# Mutating a nanobody against a bacterial ASCH domain

The starting design was a nanobody that sat on a bacterial ASCH domain-containing protein mainly through CDR3, with help from CDR1 and CDR2. All structures and outcomes here were computed, not measured.

Target: MKTIEQYWKEFQAKNPCYLKEEQPHSYYYCDNKKDADECAELVVQGIKQATSTSVWWFKKFNEEFPVPGDLAVITNWEGLPKAIVKTTRVEIVKFKEITPEYAIIEGEGDKSLEYWKDVHWKYYSNEMKEHGEIPSEEMEIVCEYFETIG

Starting nanobody: QVQLVESGGGLVQAGGSLRLSCAASGRTDNLQGMGWFRQAQGKEREFVATISWYRGRTYYTNSVKGRFTISRDDATNTVYLQMNSLKPEDTAIYYCAAARAHRYHIVIKEEQYHYWGQGTQVTVSS

Here is the predicted structure of the unmutated complex.
Amino acid sequence: MKTIEQYWKEFQAKNPCYLKEEQPHSYYYCDNKKDADECAELVVQGIKQATSTSVWWFKKFNEEFPVPGDLAVITNWEGLPKAIVKTTRVEIVKFKEITPEYAIIEGEGDKSLEYWKDVHWKYYSNEMKEHGEIPSEEMEIVCEYFETIG
Amino acid sequence: QVQLVESGGGLVQAGGSLRLSCAASGRTDNLQGMGWFRQAQGKEREFVATISWYRGRTYYTNSVKGRFTISRDDATNTVYLQMNSLKPEDTAIYYCAAARAHRYHIVIKEEQYHYWGQGTQVTVSS
Repeated sequence: MKTIEQYWKEFQAKNPCYLKEEQPHSYYYCDNKKDADECAELVVQGIKQATSTSVWWFKKFNEEFPVPGDLAVITNWEGLPKAIVKTTRVEIVKFKEITPEYAIIEGEGDKSLEYWKDVHWKYYSNEMKEHGEIPSEEMEIVCEYFETIG
Repeated sequence: QVQLVESGGGLVQAGGSLRLSCAASGRTDNLQGMGWFRQAQGKEREFVATISWYRGRTYYTNSVKGRFTISRDDATNTVYLQMNSLKPEDTAIYYCAAARAHRYHIVIKEEQYHYWGQGTQVTVSS
């Protein structure tokens, strides 16, 4: 099984334009094994092309917003490398203003807006609960678009 | 495939200090953070502190901020929890936990940690 370092080096060998890039941060999506593995597979297939993190999260943990050109290695729950993605576009949108088109681009479940809203409301509710907070329809979402490049 | 071994627990008087250590061994190449949880008798296990490999970001539960410091030895996969100004309420079994790569650089939920130590007892007497 490949390490993240081996996976990155193999990608660079096949894609010389990235030879000067440092090994990117690696991670899985979501907060459980089933969803993390599913999301990673959707990214591998090019079906999942966006991810949605609350502005609340970035502010709470003093994290930087993604920017176009950012690279990442996507792993499954166990930390095995599955794909390399490149951020193409970043938009901040209110939860209530998420569109059906965006739900299709994020590519999860049946790709419906209803599914997207149900899943993400639950997700944001769970992450905020530990801090005594709740989501709102007005909350801002960082819509990070990406493409699978490896 | 990752083993975590805690040490440094014991009995201390209120106002005292203890330093907990957690050494990670095995397949540690995909770890992205380590943290501490604690469980007082009769209570649910709760988050205490975490440190991320990404920029060394740390996060603490409110009840320990300013008293506890989590740190990492960059040369090893060893994490420390320096506990100062200890209170009887800090009495608990302290568990070390480690997380693989995570979309969020700060990991505070128990289910987001993939490996766990056996725990070490900290007892703070009045």

With each chain numbered sequentially, CDR3 lay along the target's Y27–Y29 loop and reached its helix residues W57, F61 and Y123. CDR2 touched target H25 and F61. Each mutant was built on the best design so far, the incumbent, and compared with it.

## CDR3 and the target's tyrosine loop

With R103N, the nanobody was predicted to bind better. The CDR3 arginine had lain against target Y27 and Y29 and formed a salt bridge with E144. Asparagine instead packed on target Y28 and hydrogen-bonded to Y123 and the C30 backbone. The pose shifted, perhaps because a short polar side chain let the loop settle differently. This became the incumbent.

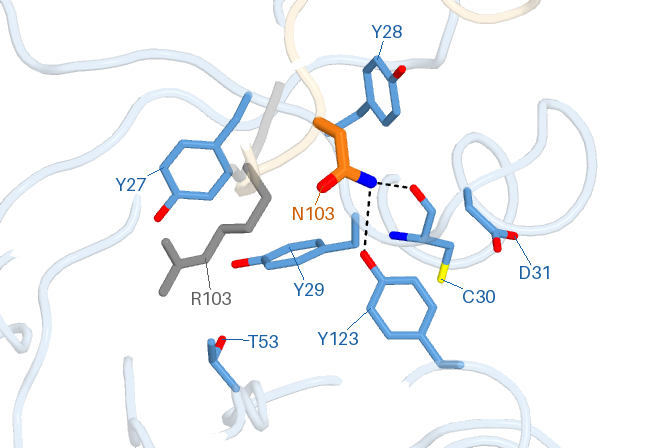
R103N near target Y28, C30 and Y123, with the old side chain gray, the new one orange and target residues blue. Throughout, dashed lines are the polar contacts of just the one model drawn; the description keeps to bonds found in a majority of the models.

A101G gave a comparable predicted binder and was not kept. The alanine had rested on target Y28, whereas glycine only grazed Y28 and G79, so that methyl group apparently contributed little.

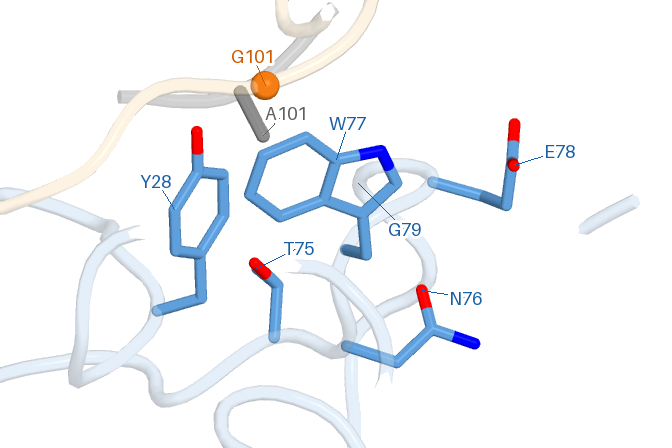
A101G beside target Y28 and G79.

For R27Y+R57Q, predicted binding was far weaker, with no reliable pose. Binder R27 in CDR1 had no stable contact, but R57 in CDR2 had a salt bridge to target E63. Losing that charge was a plausible cause, though neither mutation was tested alone.

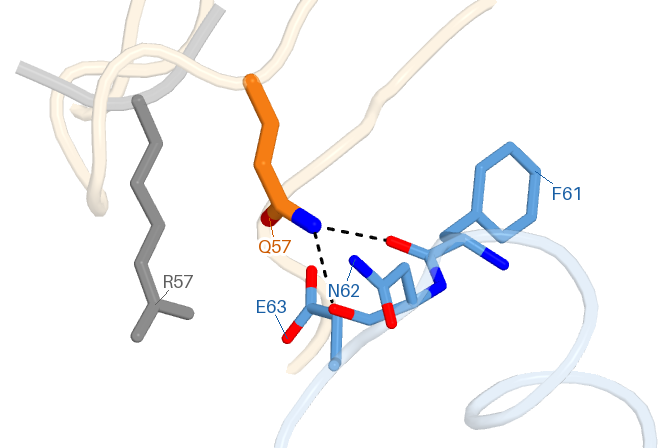
R57Q near target F61, N62 and E63.

I106Y was likely neutral for binding, and the incumbent stayed. The CDR3 isoleucine had only brushed target W57, F61 and E63, and the larger ring merely skimmed W57. Binder N103 also lost its hydrogen bond to target Y123.

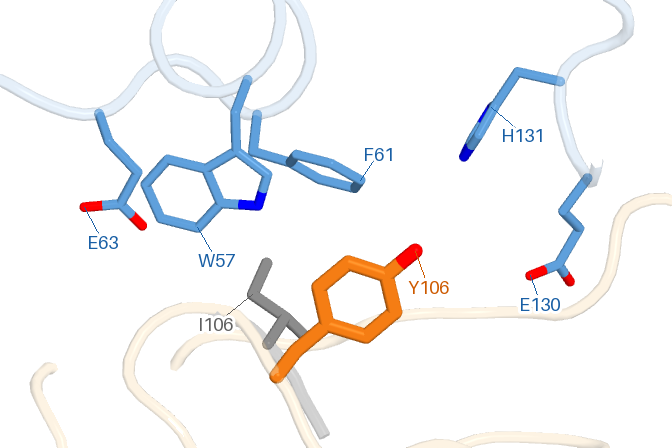
I106Y near target W57, F61 and E63.

With Y54L+A101I+N103Y, the modelled association deteriorated sharply, leaving no dependable pose. Binder Y54 had leaned on target H25, A101 on Y28, and N103 had bonded to C30 and Y123. Two bulkier CDR3 residues may have crowded the loop, but the three effects could not be separated.

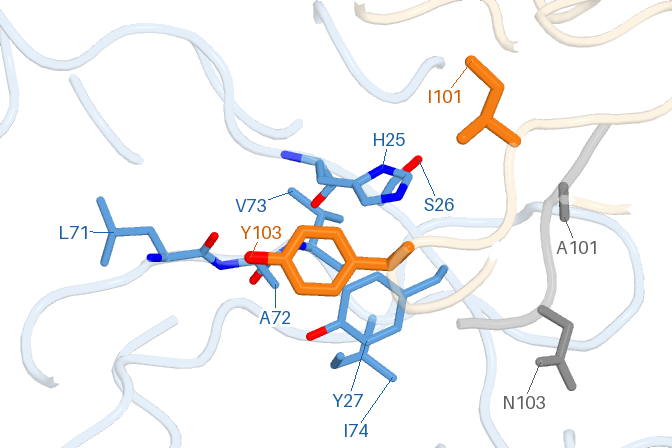
N103Y and A101I laid onto the earlier design's pose, near target H25, S26 and Y27.

N103Q+I108L was likely a much looser binder, and no convincing complex emerged. Binder I108 had hardly reached target E130. Glutamine kept the amide at 103 but added a methylene, which could have spoiled the geometry toward target C30 and Y123, although I108L might also have mattered.

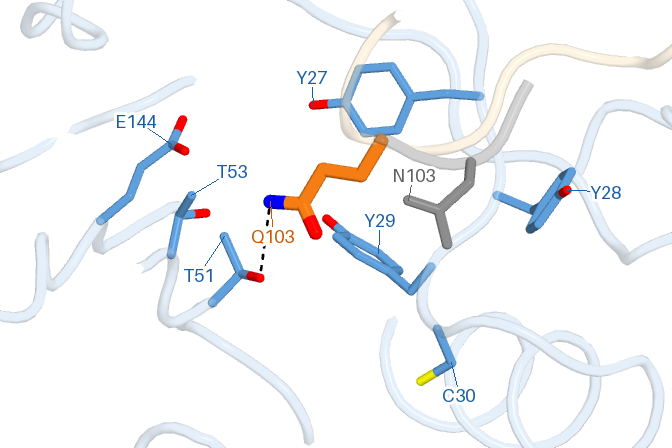
N103Q near target Y28, Y29 and C30.

With R57Y+A101M+H105I, the nanobody was expected to bind far worse and had no trustworthy pose. The mutations removed the charge facing target E63, added bulk beside target Y28, and replaced a histidine that had packed among target T53, W57 and Y123 and hydrogen-bonded to W57 and E127. Any of these could have hurt.

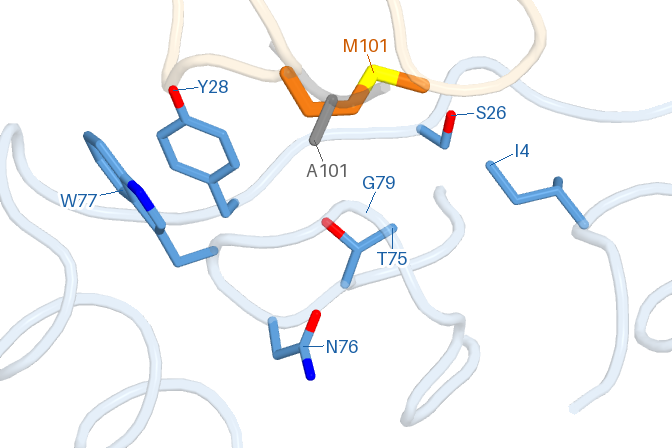
A101M near target S26, Y28 and W77.

Y104S made a weaker predicted binder. Like the tyrosine, serine touched target Y27 and paired backbone to backbone with Y28, but the hydrogen bond to E144 disappeared. Binder R100 also came off target E78. Either loss might have contributed.

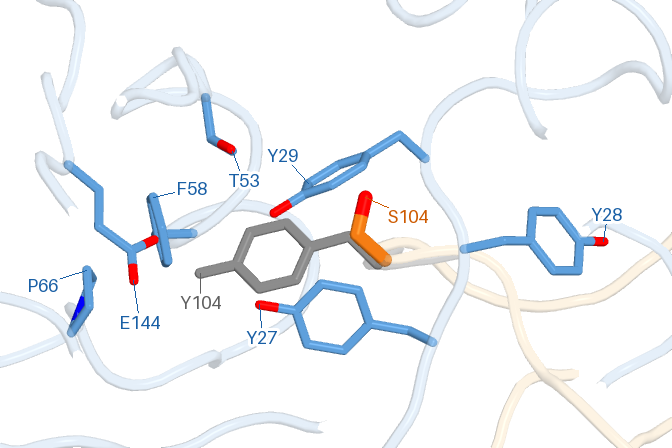
Y104S near target Y27, Y28 and E144.

For H102F, computed binding was stronger, and it became the incumbent. Both residues made the same backbone hydrogen bond with target Y28, so the contacts did not explain the gain. Binder Y104 even lost its bond to target E144, suggesting that bond was dispensable.

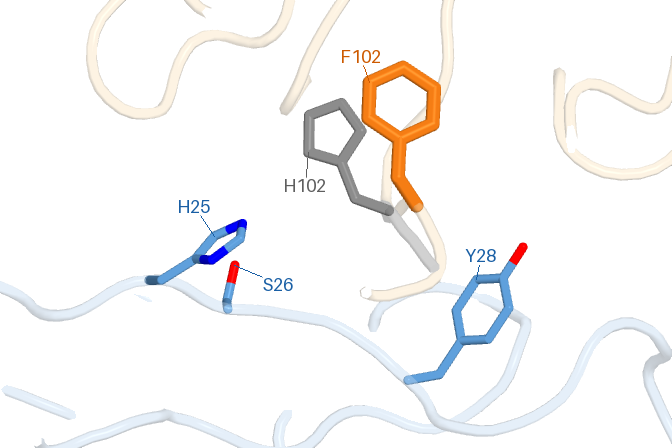
H102F beside target H25, S26 and Y28.

## CDR2 and the flanking contacts

Y59F was likely detrimental to binding. The CDR2 tyrosine had packed against target F61, while phenylalanine held no lasting contact. Binder Y104 also left target Y27 and Y28 for W57. Only a hydroxyl had been removed, so it may have helped position the ring.

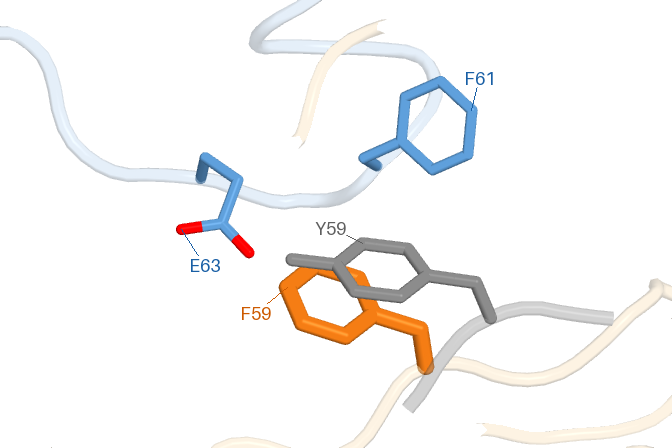
Y59F near target F61 and E63.

With Y54N+Y104F+K109I, predicted association fell steeply and no pose was credible. Binder Y54 had contacted target H25, Y104 had lain along Y27 and Y28, and K109 had hydrogen-bonded to the D31 backbone. With all three altered, no single culprit could be named.

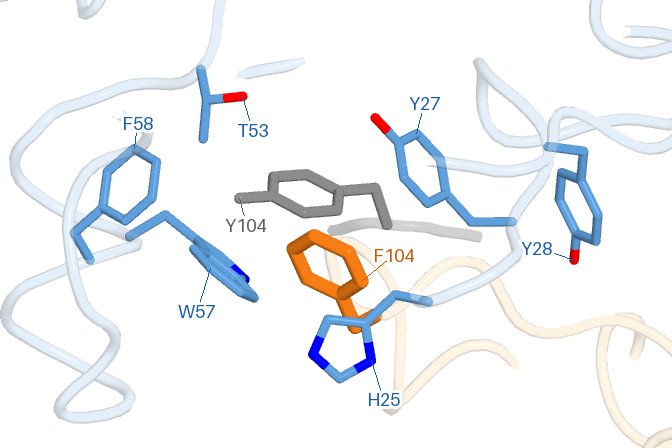
Y104F near target Y27, Y28 and W57.

Q32F+F102Y+Y104E was modelled as far looser, again without a reliable pose. Phenylalanine could not reproduce the side-chain hydrogen bonding of CDR1's Q32, which had bonded to target S26. Both CDR3 residues pairing with target Y28 changed too, so the cause remained open.

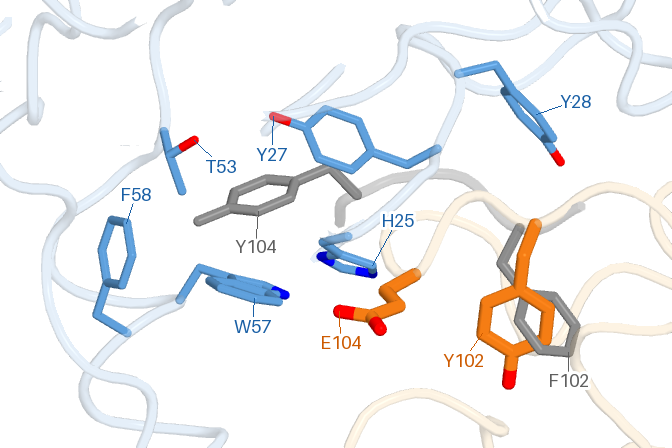
Y104E and F102Y laid onto the earlier design's pose, near target H25, Y27 and Y28.

With S52R+Y104N+I108Q, the nanobody was predicted to bind better, and all three were carried forward. Binder positions 52 and 108 had lacked stable contacts. Now R52 hydrogen-bonded to target H25 and Q108 touched E130. N104 stayed against target Y27 and traded the Y28 backbone bond for a bond to H25, while binder I106 settled onto target Y123 and E127. Polar side chains seemed to suit these polar partners, but the credit belonged to the set.

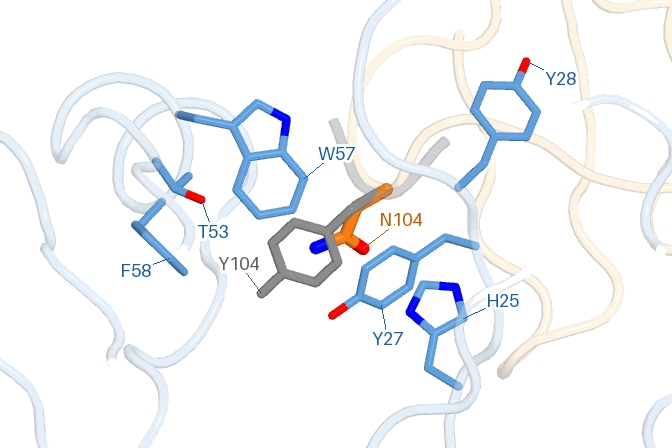
Y104N near target H25, Y27 and Y28.

## Around target H25, Y28 and C30

R27K+F102W gave a much weaker predicted binder. Binder R27 had only grazed target M1, and lysine made no persistent contact. Tryptophan preserved the backbone bond to target Y28, while binder Q112 lost its contact with target W77. These modest changes did not account for so large a drop.

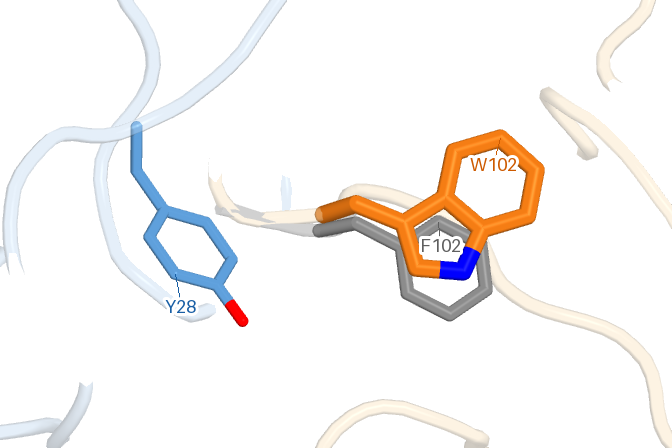
F102W beside target Y28.

For Y54L+F102W, computed binding was also far weaker. Leucine still touched target H25 and tryptophan still paired with Y28, but binder R52 and N104 both lost their hydrogen bonds to H25. F102W was common to both of these mutants, hinting that the indole was too large, though it was never isolated.

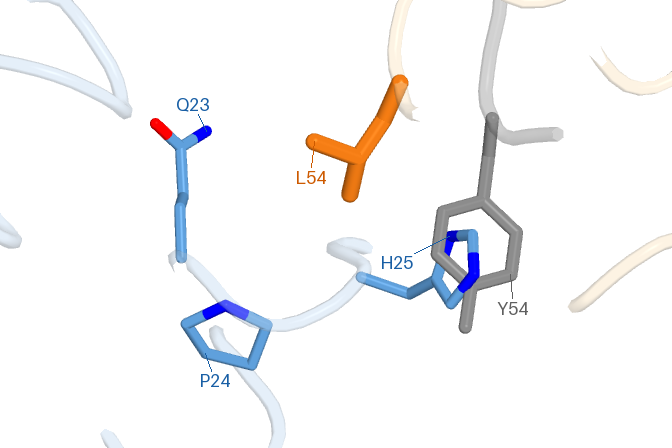
Y54L near target Q23, P24 and H25.

R57K+N103D was likely beneficial for binding and became the incumbent. Lysine kept the salt bridge to target E63, packed against it and added a hydrogen bond to the F61 backbone. Aspartate retained asparagine's bonds to target C30 and Y123 and packed on C30 as well. A carboxylate is a good acceptor for a backbone NH or tyrosine hydroxyl, which may have helped, but the two mutations were only tested together. Binder N104 swapped its bond to target H25 for backbone pairing with Y28.

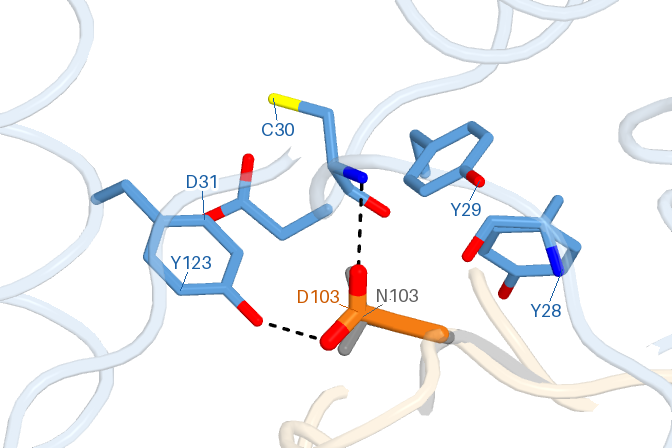
N103D among target Y28, C30 and Y123.

With Y54F+D103Y, the modelled association deteriorated greatly. Phenylalanine kept the contacts with target P24 and H25. Tyrosine at 103 spread across target Y28–D31 and Y123 but lost both hydrogen bonds, and binder K57 lost its bond to the target F61 backbone. Broader packing apparently could not replace polar anchoring, although Y54F may have shared the blame.

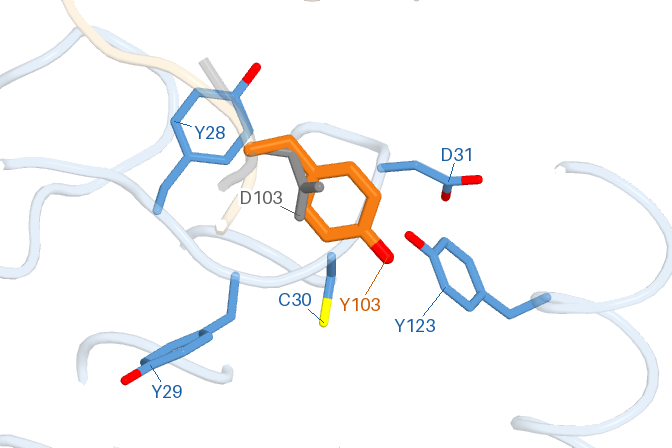
D103Y near target Y28, C30, D31 and Y123.

## The interface as a whole

The best design carried S52R+R57K+H102F+N103D+Y104N+I108Q. It had a confidently modelled interface and was predicted to bind far better than the start.

Final nanobody: QVQLVESGGGLVQAGGSLRLSCAASGRTDNLQGMGWFRQAQGKEREFVATIRWYRGKTYYTNSVKGRFTISRDDATNTVYLQMNSLKPEDTAIYYCAAARAFDNHIVQKEEQYHYWGQGTQVTVSS

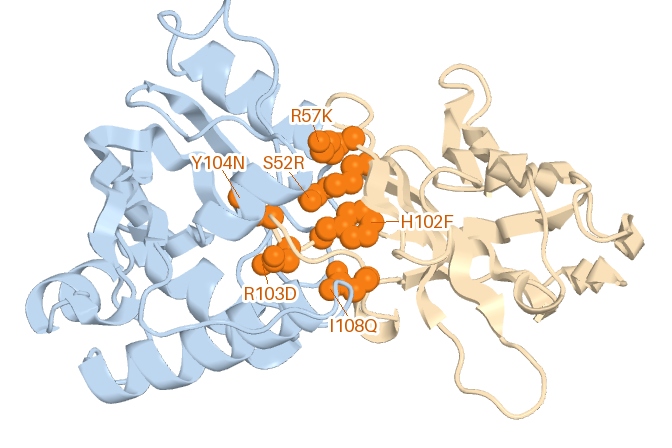
The final complex, with the target pale blue, the binder pale orange and side chains that differ from the start as orange spheres.

The predictions favored a CDR3 that paired its backbone with target Y28 through positions 102 and 104, with a short hydrogen-bond acceptor, aspartate or asparagine, at 103 facing target C30 and Y123. Phenylalanine was preferred at 102. Position 101 worked as alanine or glycine, and asparagine served at 104 in combination. Binder H105 and I106 covered target T53, W57, Y123 and E127, while Q108 and K109 met target E130 and D31.

Outside CDR3, the favored designs kept a positive charge at 57 for target E63, tyrosine at 59 against target F61, tyrosine at 54 against target H25, and glutamine at 32 for target S26.

The clearest things to avoid were Y59F, Y104S and a return to arginine at 103. Larger residues at 101, tryptophan at 102, glutamine or tyrosine at 103 and an uncharged residue at 57 appeared only in mutants predicted to bind far worse, but always alongside other mutations, so those warnings were less certain.